# Mutating a nanobody against a Pseudomonas ABM domain-containing protein

The surface covered by the starting nanobody took in the end of a helix, the loop and strand following it, and a hydrophobic patch near the target's termini. The target was an ABM domain-containing protein from Pseudomonas. All structures and binding outcomes here were computed rather than measured.

Target: MLKLAINTIELQAQMDDDLHMEILSLLNRIKRISPHCVKYNLTPNTSSDGWIIKFTWLDTASMRNHFSSESLQALLTLLVSRCSKLYFEETFSTLE

Starting nanobody: QVQLQESGGGLVQAGGSLRLSCAASGIIIRIHEMAWYRQTPGKQRERIAIITSGGGTAYVDSVKGRFTISRDDAKNTMYLQMNSLIPEDTAVYYCNLEDDSGNYKESFWGRGTQVTVSS

Numbering is sequential along each chain, not an antibody scheme, and mutations always refer to the binder. Initially, binder R47, I50, A58 and V60 covered target M1, L2, L58 and L95. Binder T52 and G56 hydrogen-bonded to target P35, while E33 and D100 formed salt bridges with target K31 and K39, respectively. Each step was compared with the working design, the best so far.

## Step 1: I50V and G56K

This binder was predicted to bind far more weakly than the working design. In CDR2, I50 had packed against target L2 and L58, and G56 had bonded backbone to backbone with target P35. The variant had no reliable pose, leaving the cause unresolved.

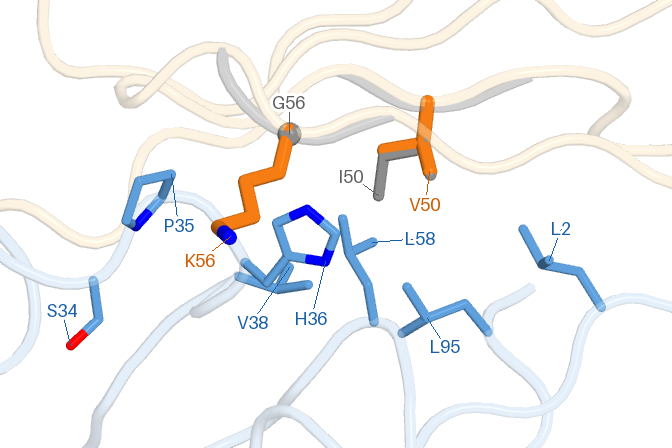
I50V and G56K, laid onto the earlier pose near target L2, P35 and L58, with old side chains gray, new ones orange and target residues blue. Each close-up shows one of several predicted models, with close polar atoms joined by dashes; the discussion ignores those that don't recur across predictions.

## Step 2: G54L and D100Y

The model suggested essentially unchanged binding. Where G54 had only grazed the target, leucine rested on target R32 and P35. In CDR3, Y100 traded the salt bridge with target K39 for a hydrogen bond and lost the backbone bond to target N41. Gains and losses may have cancelled.

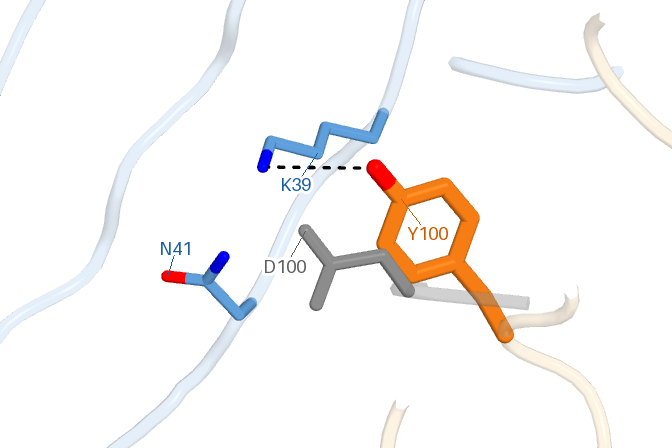
D100Y beside target K39 and N41.

## Step 3: I50L and G54P

According to the prediction, this variant bound far worse, and it could not be placed confidently. Leucine might have fitted poorly against target L2 and L58, or proline might have distorted CDR2.

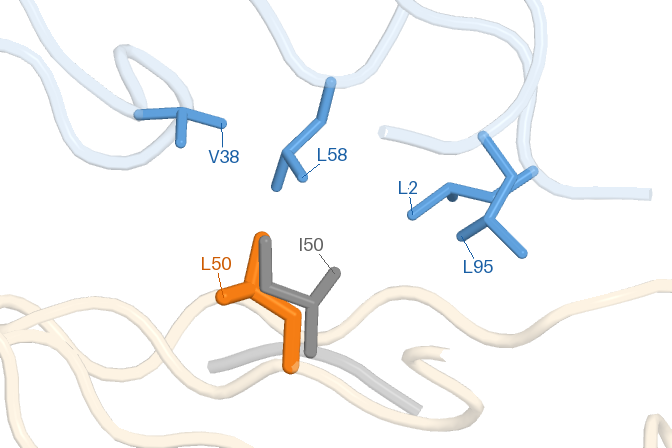
I50L with target L2, V38, L58 and L95.

## Step 4: D100Q and K105T

This variant was predicted to bind more avidly, and it became the working design. Q100 gave up the salt bridge but lay against target K39 and Y40, hydrogen-bonding to the Y40 backbone. Binder G102 and N103 gained bonds to target Y40 and L42, although CDR2 lost bonds to K31 and P35. Neither K105 nor T105 held a steady contact. Closer engagement of the strand plausibly helped, but neither mutation was tested alone.

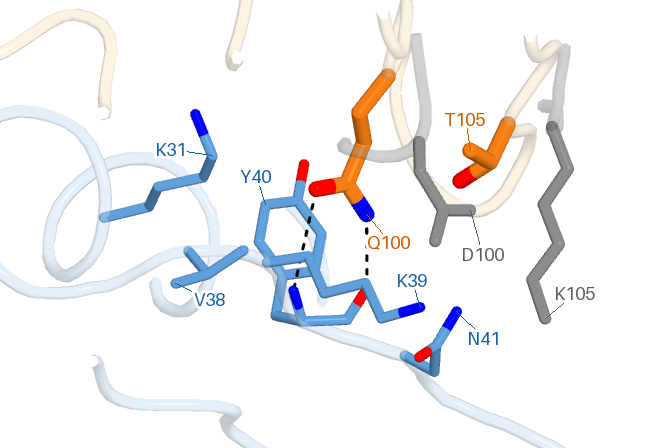
D100Q and K105T near target K39, Y40 and N41, with the old binder laid onto the new pose.

## Step 5: Q100V and G102M

Against the target, this form was predicted to perform worse. Valine, lacking glutamine's amide, made no lasting contact. M102 reached target L24, but the bonds from positions 100 and 102 to target Y40 vanished, as did binder N103's bond to L42. CDR3 appeared to have loosened from the strand.

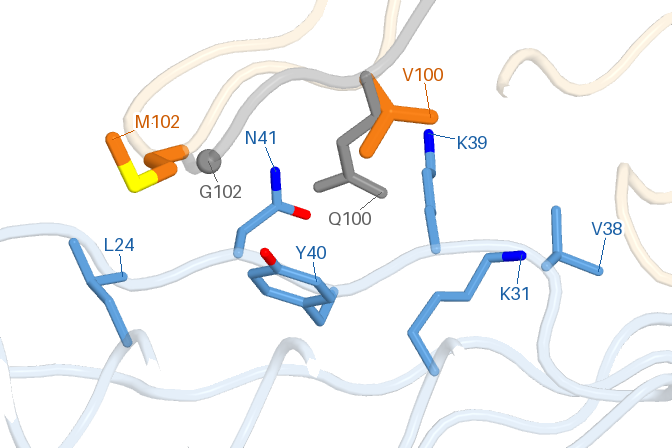
Q100V and G102M with target L24, K39 and Y40.

## Step 6: T52W and G56S

Predicted binding was far weaker, with no dependable pose. T52 had hydrogen-bonded to the backbone of target P35 and nestled against V38 and L58. Tryptophan may have been too large there, although G56S, near the same target loop, could also have contributed.

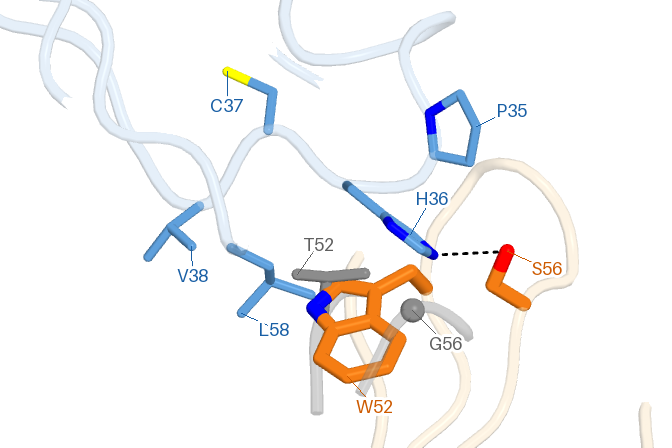
T52W and G56S beside target P35, H36, V38 and L58.

## Step 7: G54L and D99V

The calculation suggested little change in predicted binding. L54 spread across target I33, S34 and P35, while CDR3 position 99 made no steady contact before or after. The added packing brought no evident benefit.

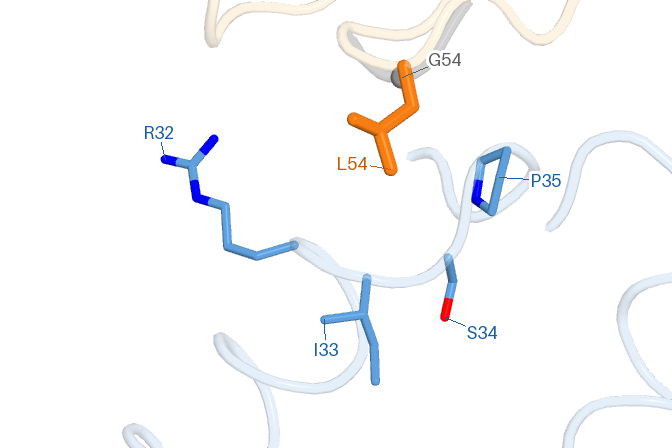
G54L against target I33, S34 and P35.

## Step 8: E33A and G56A

According to the prediction, this variant bound better, and both mutations were carried forward. In CDR1, A33 lost the salt bridge to target K31 but still touched V38. A56 added a methyl group against target H36, which glycine had merely brushed. Binder S53 and the backbone of binder I31 bonded to target K31, while CDR3 lost some strand contacts. Small side chains may have allowed a closer fit, though the credit could not be divided.

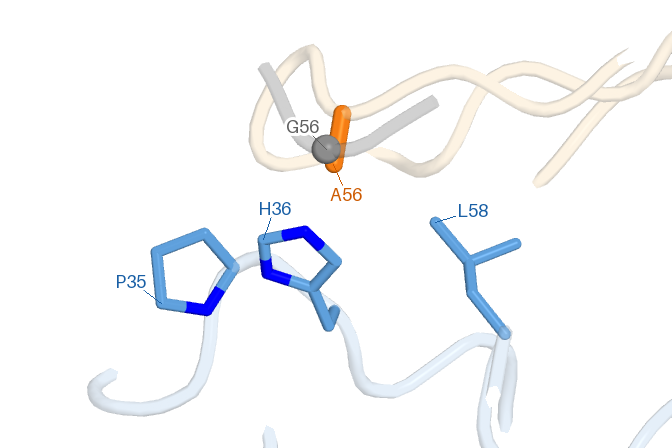
G56A beside target P35, H36 and L58.

## Step 9: S53N and G54D

This variant was expected to bind far less avidly. N53 kept serine's bond to target K31, and D54 gained bonds to target H36. However, binder T52 lost its bond to target P35, and Q100 its packing on K31 and K39. The new polar contacts may have displaced more useful ones.

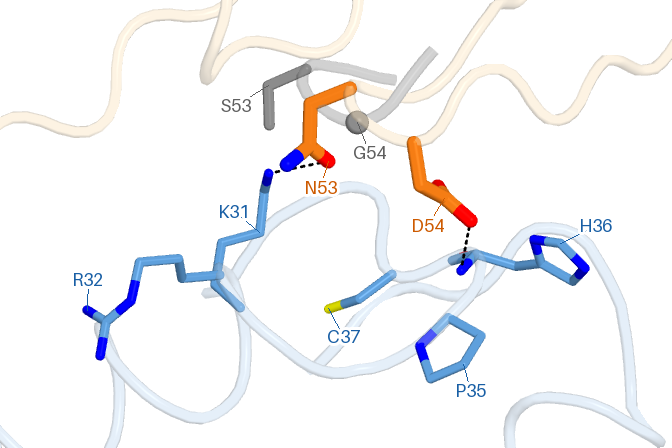
S53N and G54D near target K31, P35 and H36.

## Step 10: G54L and N103G

This form performed on a par with the working design in the model. L54 again lay on target P35. In CDR3, G103 exchanged asparagine's bond to target H20 for backbone pairing with L42, and binder T105 engaged target K39 and N41. Binder I50 lost contact with target L58, perhaps offsetting those gains.

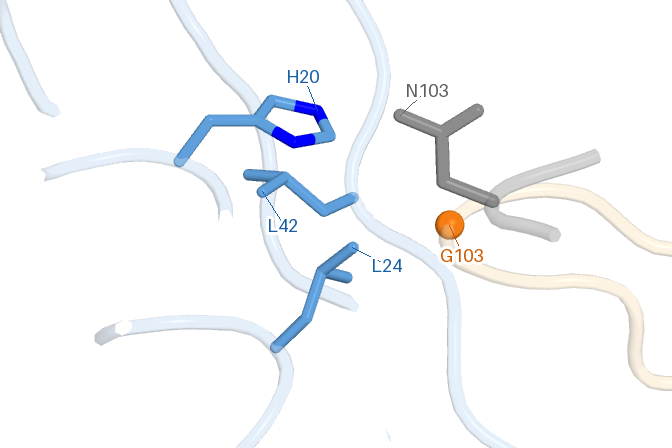
N103G with target H20, L24 and L42.

## Step 11: G54D and N103R

This binder was predicted to bind far more weakly. R103 lost the bond to target H20 and found no stable partner, while D54 rested on target P35. Both G54D variants fared badly, hinting that aspartate suited this spot poorly, though each carried another mutation.

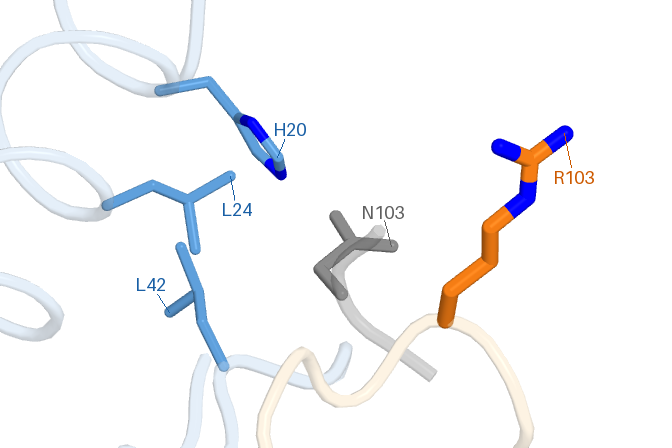
N103R near target H20, L24 and L42.

## Step 12: G54Y and Q100R

The model suggested much poorer binding and gave no trustworthy pose. Q100 had sat among target K31, K39 and Y40, where the lysines might repel arginine. The bulky tyrosine near target P35 was another possible cause.

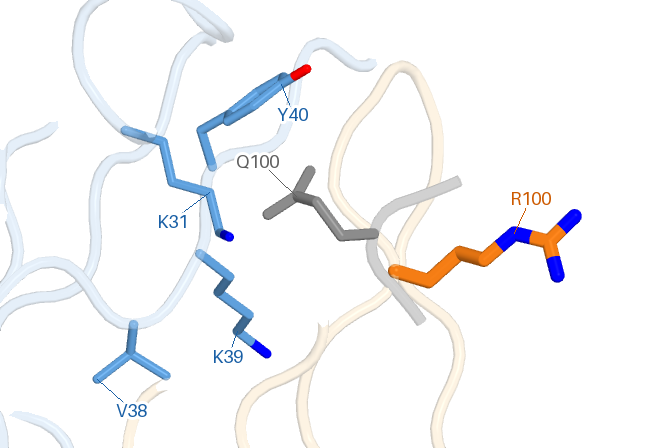
Q100R among target K31, V38, K39 and Y40.

## Step 13: I31A and N103S

According to the prediction, this variant bound better, and it became the working design. Binder A31 kept the bond to target K31, which used only its backbone. S103 left target H20, touched L24 and paired backbone to backbone with L42. Binder Y104 settled on target N41 and T43, and T105 on K39. Serine may have helped CDR3 lie along the strand, but glycine had paired similarly without a net gain, and I31A could also have mattered.

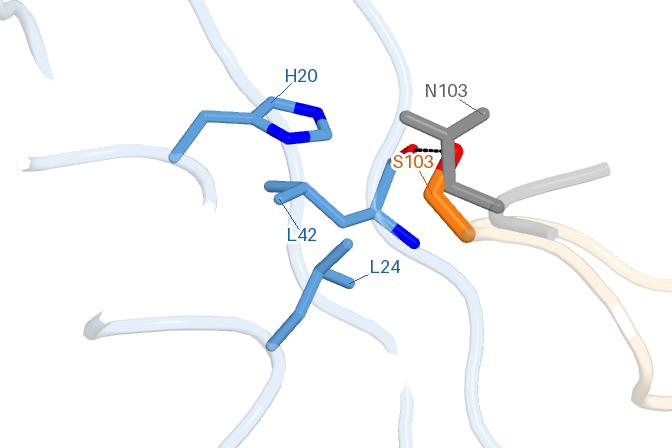
N103S with target H20, L24 and L42.

## Step 14: A33S and Y104W

This variant was expected to bind far less avidly. Binder S33 stayed against target V38 and added a bond to its backbone. W104 scarcely reached target N41, whereas tyrosine had covered N41 and T43. The larger ring may have fitted poorly, or the hydroxyl at 33 may have been costly to bury.

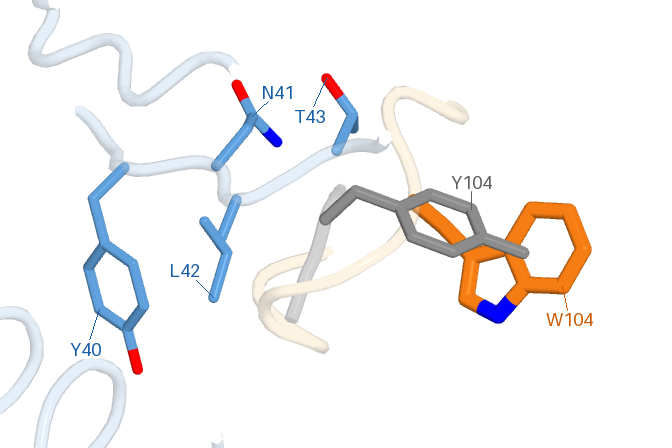
Y104W beside target N41 and T43.

## Step 15: G54R and T105Y

This form was predicted to perform worse. R54 bonded to the backbone of target R32. Y105 bonded to target K39 but lost threonine's backbone and side-chain bonds to N41. Binder S53 also released target K31, and Y104 left N41. These losses probably outweighed the new bonds.

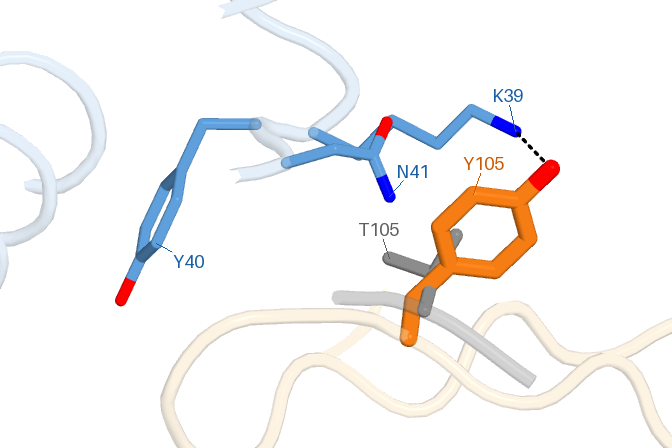
T105Y with target K39, Y40 and N41.

## Step 16: G54L and T105I

Predicted binding was far weaker. L54 touched target P35, and I105 packed on target K39 and N41 without threonine's hydrogen bonds. The S53 and Y104 contacts were lost as in step 15. Because G54L had appeared repeatedly in neutral variants, losing threonine's hydroxyl was the likelier cause.

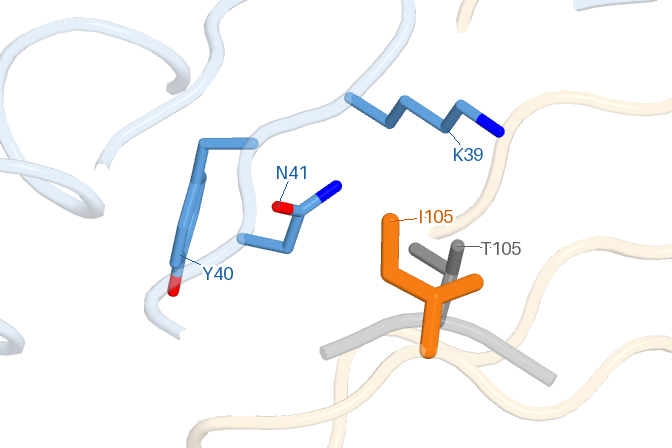
T105I with target K39, Y40 and N41.

## The final design

The best design came from step 13 and carried I31A, E33A, G56A, D100Q, N103S and K105T. It was predicted to bind far better than the starting nanobody, with a confidently modelled interface.

Final nanobody: QVQLQESGGGLVQAGGSLRLSCAASGIIIRAHAMAWYRQTPGKQRERIAIITSGGATAYVDSVKGRFTISRDDAKNTMYLQMNSLIPEDTAVYYCNLEDQSGSYTESFWGRGTQVTVSS

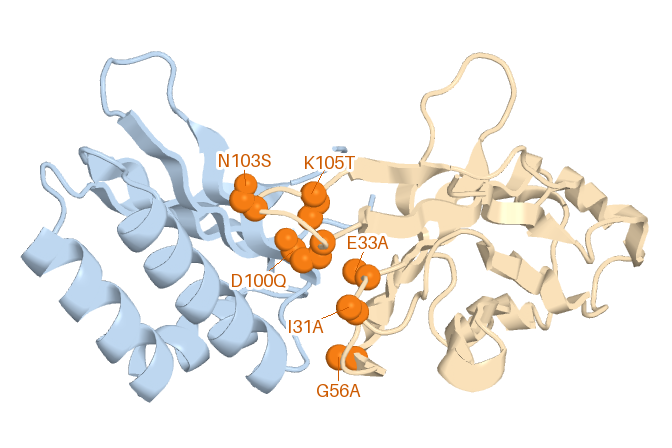
The final complex, with the target pale blue, the binder pale orange and side chains differing from the start as orange spheres.

## What this target wants from a binder

The predictions favored a CDR3 lying along target K39 to T43. Neutral polar residues at binder 100, 103 and 105 supplied hydrogen bonds, Y104 supplied aromatic packing, and E98 formed a salt bridge with target K39.

Elsewhere, they favored keeping binder R47, I50 and V60 over the hydrophobic patch around target L2, with T52's small hydroxyl-bearing side chain at target P35. Binder S53 and the A31 backbone held target K31, while alanines at 33 and 56 fitted against target V38 and H36.

With the caveat that mutations always came in pairs, the predictions argued against replacing I50, adding bulk at 52 or 104, placing arginine at 100 or 103, or replacing T105 with larger, more hydrophobic residues. At 54, leucine seemed tolerated, but no variant improved on those keeping glycine.